User: The target is an X8 domain-containing protein from Asteraceae.

Target sequence: MESRSLSLCFFSFLIVCSIYVEGKEWCVAQTHVSEERLIQFMNDKCLYIDCRPITWGGSCYEPNTVQNHASYAIDLNFRVNGECDPSFATIAVTDPSFRSCVYP

Starting antibody Fv, numbered sequentially along each chain: VH: EVQLVQSGAEVKKPGSSVKVSCKASGGTFRIYGISWVRQAPGQGLEWMGGIIPLFETTNYAQKFQGRVTITADESTSTAYMELSSLRSEDTAVYYCARDEGIFMDGIESWGQGTLVTVSS VL: NFMLTQPHSVSESPGKTVTISCTRSSGNIRYYVVYWYQQRPGSAPTTVIYRHDQRPSGVPDRFSGSIDSSSNSASLTISGLKTEDEADYYCQSVENKTYQLVFGGGTKLTVL

In silico complex, binder last:
């Protein structure tokens, strides 16, 4: 994740020094979405993004729940494709990584 | 609708190998985990191992480690299970089975079974 | 590793309700999903319950699954019992450390 700083300064009558800092964001699964929908998401996207972390021996396999696996895959898709669909996902501003599971 | 169609019954001698095929239809083949489960006459179900074709990752039950090989061919939507060094106690019906996605938590669909008889 | 323990047999009359238990010897059953399979004599198994309590398409709603964390067990309940329900029933769960699928020993349901 990168933070951006933008500064613009002008010495005439318009002095605008703007520092814009944007923290890293993640996209995570919502808690009240059906497992069927989350499974459909993973089945569709894991053809194109590397879902190995949520399978056998992966760093994000535990806990073995649809919610946990889909949340990681949603974030990976967000990082790769820039998508965060509000019908089943939401933006997080706090790093959702835990134990060995690192959200990209 | 998912359908799993297995190869026909086989009669084998001790010490030989058998390779059972499982052709899948319905959905995108490589996303679905495939398990192999056997059942000896009058006995319960016994998991042998499985494969996630998308990743080509395999997992084998400890009992069969070193004797079983599970593979998948995306181009024909077919999974294979090969069991070597056959013994009479390997006489069983062998099932292929498929989960609902990349997970191998259980089984949604079952093949019809393939009887393998090991006799001298 | 863990075991899944089922009664060897149960019996009940048509129209009644039967419950088949499946007790997990270690690990919290809440985190190790349970599937149920029906196997009629001479046939391949079919899935009647997946992920604890979900029914596949085509499975009658008289089949239900549940879990009880206090007893660390799963249950298959069949209401309105019919003679065609006579079969062997297997529960199954997963071992997280080895990622192996483990079946219970099976329960023979007799409909008298």
């Amino acid at each position: 994740m990168e933070s951006r700083s933008l500064s613009l300064c002008f010495f005439s009558f318009l002095i605008v020094c703007s520092i814009y800092v944007e923290g890293k964001e993640w996209c995570v699964a919502q808690t009240h979405v059906s497992e069927e929908r989350l499974i459909q998401f993973m089945n569709d996207k894991c053809l194109y993004i590397d879902c190995r972390p949520i399978t056998w021996g992966g760093s994000c396999y535990e806990p073995n729940t649809v919610q946990n696996h889909a949340s990681y895959a949603i974030d990976l898709n967000f990082r790769v494709n820039g998508e965060c669909d509000p019908s089943f996902a939401t933006i997080a501003v706090t790093d959702p990584s835990f134990r060995s599971c690192v959200y990209p | 609708e998912v359908q799993l169609v297995q190869s026909g019954a086989e009669v084998k001698k001790p010490g030989s190998s058998v390779k059972v095929s499982c052709k899948a239809s319905g959905g995108t083949f490589r996303i679905y985990g495939i398990s192999w489960v056997r059942q000896a006459p009058g006995q319960g179900l016994e998991w042998m191992g499985g494969i996630i074709p998308l990743f080509e990752t395999t997992n084998y039950a400890q009992k069969f480690q070193g004797r079983v090989t599970i593979t998948a061919d995306e181009s024909t939507s077919t999974a294979y299970m090969e069991l070597s060094s056959l013994r009479s106690e390997d006489t069983a019906v062998y099932y292929c089975a498929r989960d609902e996605g990349i997970f191998m938590d259980g089984i949604e669909s079952w093949g019809q079974g393939t009887l393998v008889t090991v006799s001298s | 590793n863990f075991m899944l323990t089922q009664p060897h047999s149960v019996s009940e009359s048509p129209g009644k309700t039967v419950t088949i238990s499946c007790t997990r010897s270690s690990g919290n059953i809440r985190y190790y999903v349970v599937y149920w399979y029906q196997q009629r004599p001479g046939s391949a198994p079919t899935t009647v319950i997946y992920r604890h309590d979900q029914r596949p398409s085509g499975v009658p709603d008289r089949f239900s699954g549940s879990i009880d964390s206090s007893s660390n067990s799963a249950s298959l309940t069949i209401s309105g019992l019919k003679t065609e329900d006579e079969a062997d029933y297997y529960c199954q769960s997963v071992e997280n450390k080895t990622y192996q699928l483990v079946f219970g020993g099976g329960t023979k349901l007799t409909v008298l």

All structures and outcomes here are computed, and none has been checked by experiment. What does heavy I31Q do?

Advisor: Computed binding goes down sharply. Heavy Ile31, in CDR-H1, rests against Cys46 and Leu47 on a target helix. A polar amide probably suits that greasy patch poorly, though the variant cannot be placed reliably enough to read its contacts.

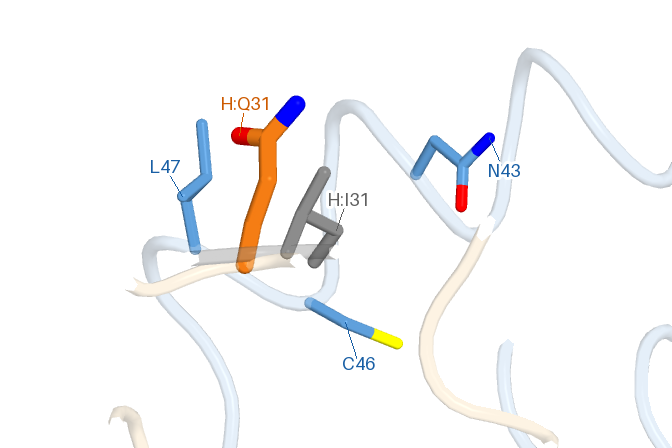
Heavy I31Q, with the old side chain gray, the new one orange, and target Asn43, Cys46 and Leu47 blue. These views use one predicted model apiece and draw its polar contacts as dashes; the text follows the consensus of the predictions, so the two can differ.

User: What about light N96S?

Advisor: It is predicted to bind worse. Light Asn96, in CDR-L3, lies against target Glu62 and hydrogen-bonds to it. Serine only grazes that residue, perhaps because it is too short.

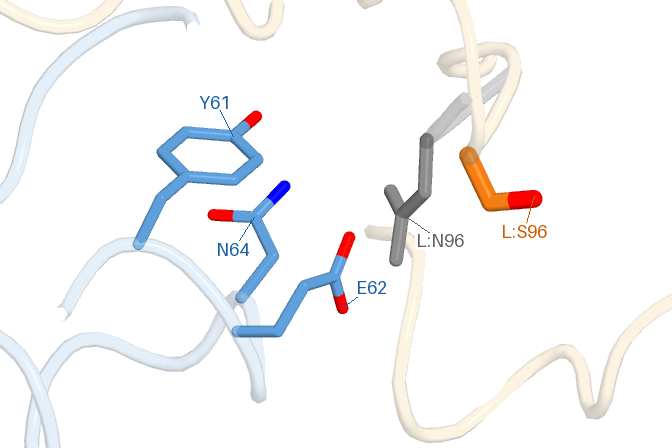
Light N96S beside target Tyr61, Glu62 and Asn64.

User: And light V33Q?

Advisor: Computed binding goes up, and this becomes the parent sequence. In CDR-L1, valine has no consistent target contact, while the longer glutamine brushes target Glu35, Asn64 and Thr65, polar neighbors that may suit its amide. Elsewhere, heavy Phe103 gains contact with target Ile54 and light Asn96 lets go of target Glu62, so that hydrogen bond appears dispensable.

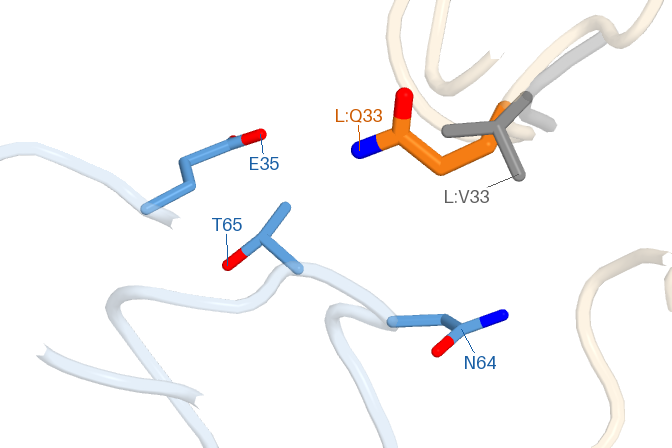
Light V33Q with target Glu35, Asn64 and Thr65.

User: How does heavy N59L fare?

Advisor: It is inferior by the score. Either side chain at this CDR-H2 position touches target Trp56. The cost may be indirect, as heavy Ile31 loses contact with target Asn43, and heavy Phe103 with target Ile54.

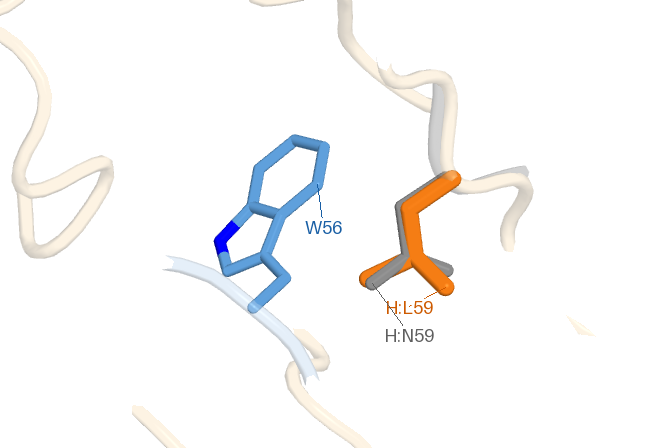
Heavy N59L next to target Trp56.

User: What happens with heavy G101V?

Advisor: Computed binding goes down. Heavy Gly101, in CDR-H3, skims target Asn43. Valine reaches target Ile39, but heavy Arg30 and light Arg51 no longer nestle against target Leu47 and Glu35, respectively. The added bulk may shift the fit.

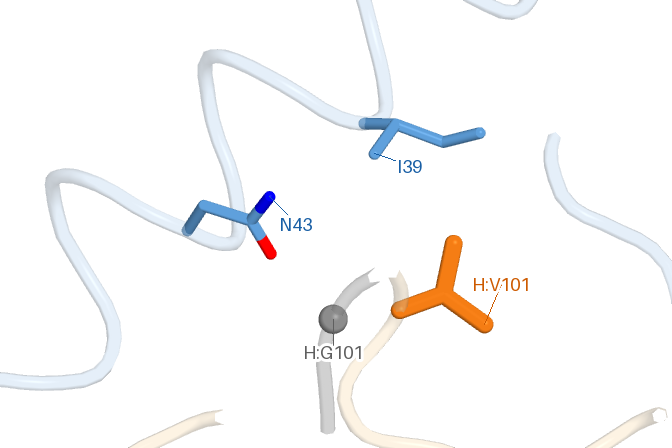
Heavy G101V near target Ile39 and Asn43.

User: And light Y31D?

Advisor: This variant is superior by the score and becomes the parent sequence, keeping light V33Q. Both tyrosine and aspartate at this CDR-L1 position make only glancing contact with target Asn64, so the contacts do not explain the gain.

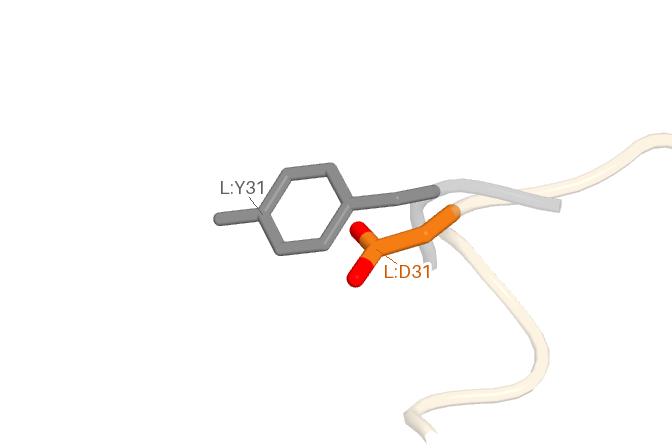
Light Y31D, with no target residue close enough to draw.

User: What does heavy I52L do?

Advisor: Computed binding is about the same, so the parent sequence stays. Heavy Ile52, in CDR-H2, touches target Thr55 and Trp56. Leucine keeps only the first contact, but heavy Thr57 picks up the second, which may compensate.

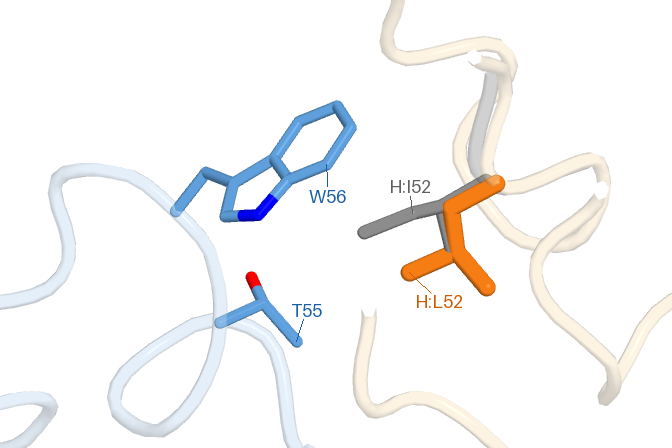
Heavy I52L beside target Thr55 and Trp56.

User: What about heavy E100G?

Advisor: It is predicted to bind worse. Glycine keeps this CDR-H3 position's backbone hydrogen bond to target Asn43 and removes a negative charge near target Glu36. However, light Arg51 loses its salt bridge to target Glu36 and its close fit against Glu35. Heavy Glu100 may help position that arginine.

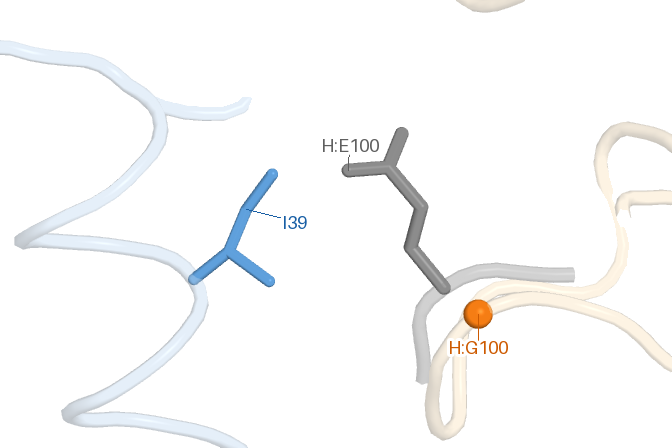
Heavy E100G with target Ile39.

User: And light R51K?

Advisor: Computed binding goes down steeply. Light Arg51, in CDR-L2, lies against target Glu35 and Ile39 and forms salt bridges with Glu35 and Glu36. Lysine touches target Ile39 and Val66 but makes neither bridge, suggesting that arginine's reach and broad charged tip matter. Heavy Glu100 also loses its bond to target Asn43, and heavy Phe55 its contact with target Cys51.

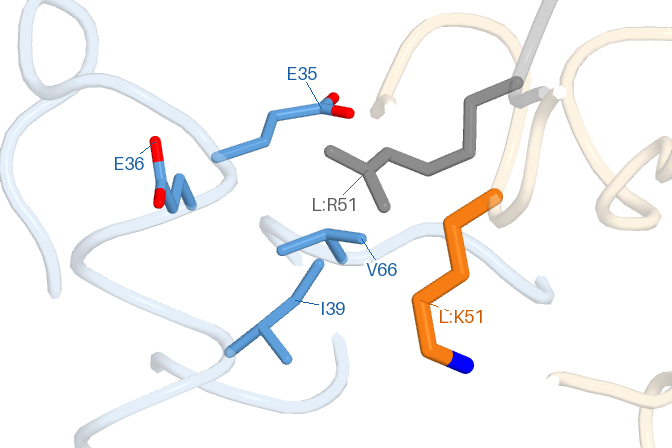
Light R51K among target Glu35, Glu36, Ile39 and Val66.

User: How does light Y32N compare?

Advisor: It is roughly level by the score and is not carried forward. Neither side chain at this CDR-L1 position keeps a lasting contact with the target.

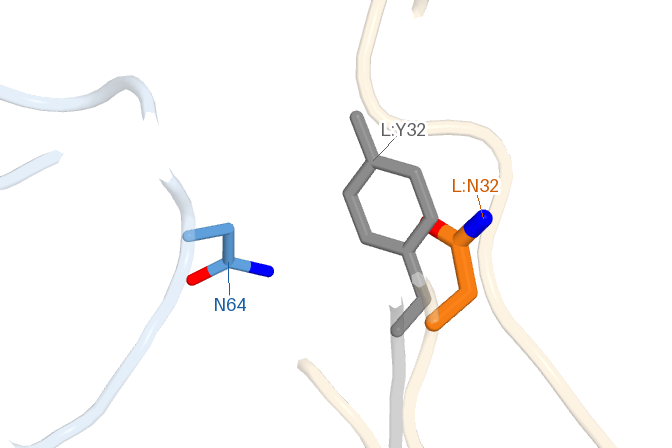
Light Y32N with target Asn64.

User: What happens with heavy I31M?

Advisor: The variant is predicted to bind far worse. Methionine meets target Asn43, Cys46 and Leu47 just as isoleucine does, so the contacts alone give no reason. Taken with the glutamine result, this suggests a preference for a compact, branched side chain over a long, flexible one.

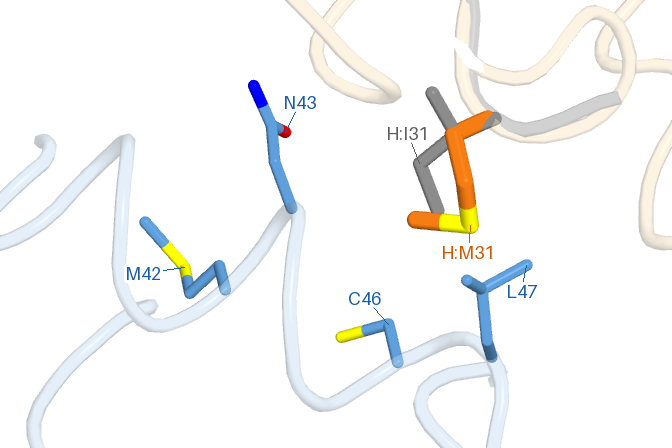
Heavy I31M beside target Met42, Asn43, Cys46 and Leu47.

User: And light Y99D?

Advisor: It is far inferior by the score. Light Tyr99, in CDR-L3, lies across target Trp56, Gly57 and Tyr61 and hydrogen-bonds to the Gly57 backbone. Aspartate keeps that bond and the Tyr61 contact, but loses the rest and brings a probably repulsive charge near target Glu62.

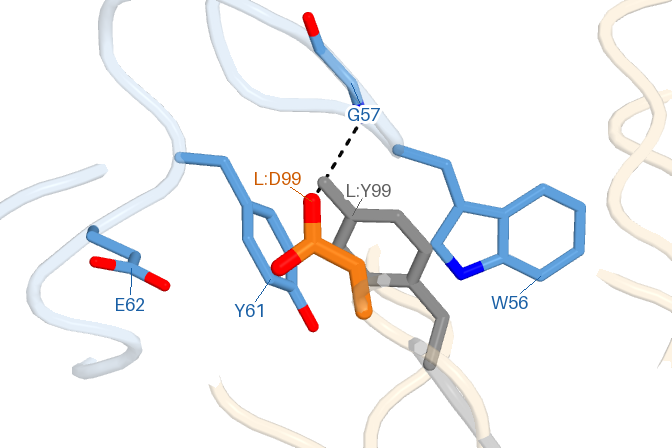
Light Y99D with target Trp56, Gly57, Tyr61 and Glu62.

User: What does light Q54N do?

Advisor: Computed binding is essentially unchanged, and the parent sequence stands. This CDR-L2 change merely trades a faint contact with target Glu36 for one with Glu35.

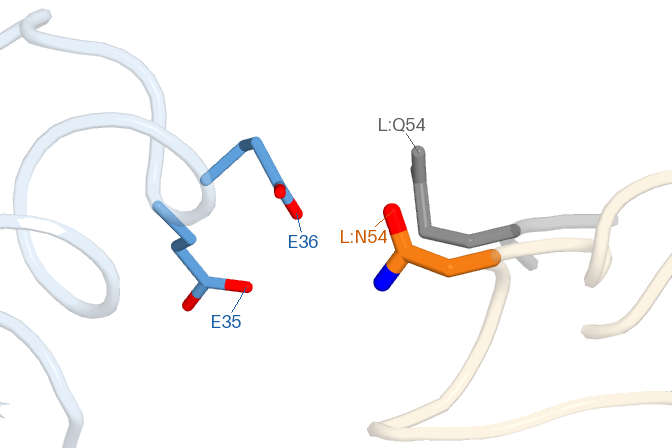
Light Q54N near target Glu35 and Glu36.

User: What about heavy G101H?

Advisor: Computed binding goes down a long way. Where glycine skims target Asn43, histidine presses on target Ile39, and heavy Ile31 loses contact with target Cys46. Valine also disturbs contacts elsewhere, so there seems to be little room for a side chain.

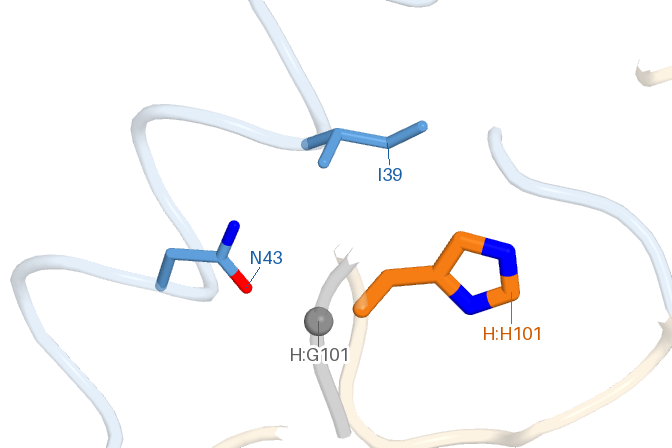
Heavy G101H beside target Ile39 and Asn43.

User: How does light Y99E fare?

Advisor: It is predicted to bind worse, though the drop is smaller than with aspartate. Glutamate keeps the bond to the target Gly57 backbone and touches target Trp56 and Tyr61, but no longer fits closely against Gly57. Heavy Thr57 also gains contact with target Trp56. The longer acid may replace part of the ring's surface.

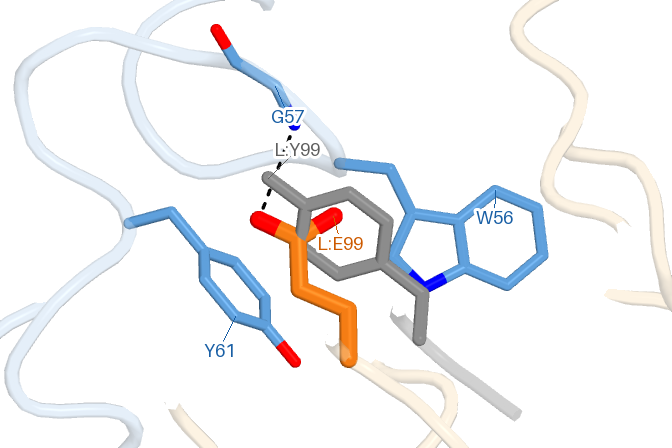
Light Y99E with target Trp56, Gly57 and Tyr61.

User: And heavy F55Y?

Advisor: It is predicted to bind better and becomes the parent sequence. Heavy Phe55, in CDR-H2, sits against target loop residues Cys51, Arg52 and Thr55. Tyrosine keeps the first two contacts and adds a hydrogen bond to the Cys51 backbone, presumably through its hydroxyl. That may outweigh losing both the Thr55 contact and the salt bridge from light Arg51 to target Glu36.

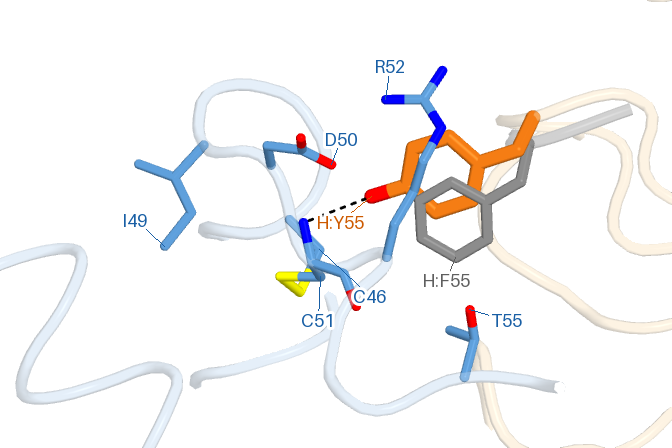
Heavy F55Y with target Cys46, Ile49, Asp50, Cys51, Arg52 and Thr55.

User: Which design is best overall?

Advisor: The one with light V33Q + light Y31D + heavy F55Y. It is predicted to bind far better than the start, and its interface is modelled with confidence.

Final sequence: VH: EVQLVQSGAEVKKPGSSVKVSCKASGGTFRIYGISWVRQAPGQGLEWMGGIIPLYETTNYAQKFQGRVTITADESTSTAYMELSSLRSEDTAVYYCARDEGIFMDGIESWGQGTLVTVSS VL: NFMLTQPHSVSESPGKTVTISCTRSSGNIRDYQVYWYQQRPGSAPTTVIYRHDQRPSGVPDRFSGSIDSSSNSASLTISGLKTEDEADYYCQSVENKTYQLVFGGGTKLTVL

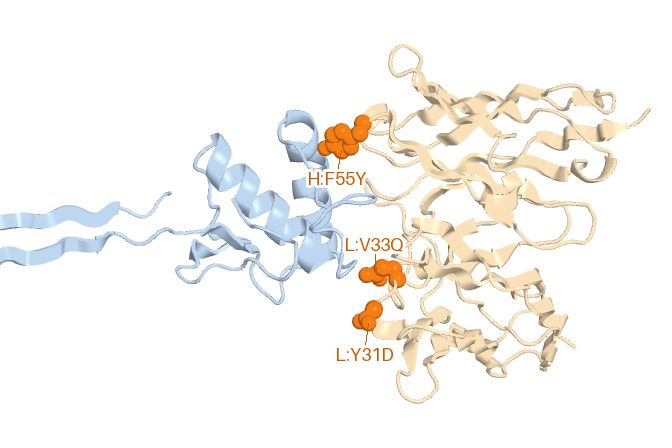
The whole final complex, with the target pale blue, the binder pale orange and the side chains that differ from the start as orange spheres.

User: What does this target want from a binder?

Advisor: The predictions favor compact, hydrophobic heavy Ile31 against target Cys46 and Leu47, and light Arg51 paired with target Glu35, possibly supported by heavy Glu100. On the target loops they favor heavy Tyr55 and light Tyr99, aromatic residues that also hydrogen-bond to the target backbone. Heavy Ile102, Phe103 and Met104 add hydrophobic contact and heavy Asp105 adds hydrogen bonds, though no variant tests them.

Polar light Gln33, light Asp31, light Asn96 and heavy Asn59 are preferred to the alternatives tried, while leucine at heavy 52 and asparagine at light 32 or 54 make little difference. The predictions argue against long, flexible side chains at heavy 31, anything bulky in place of heavy Gly101, lysine at light 51, and acids at light 99.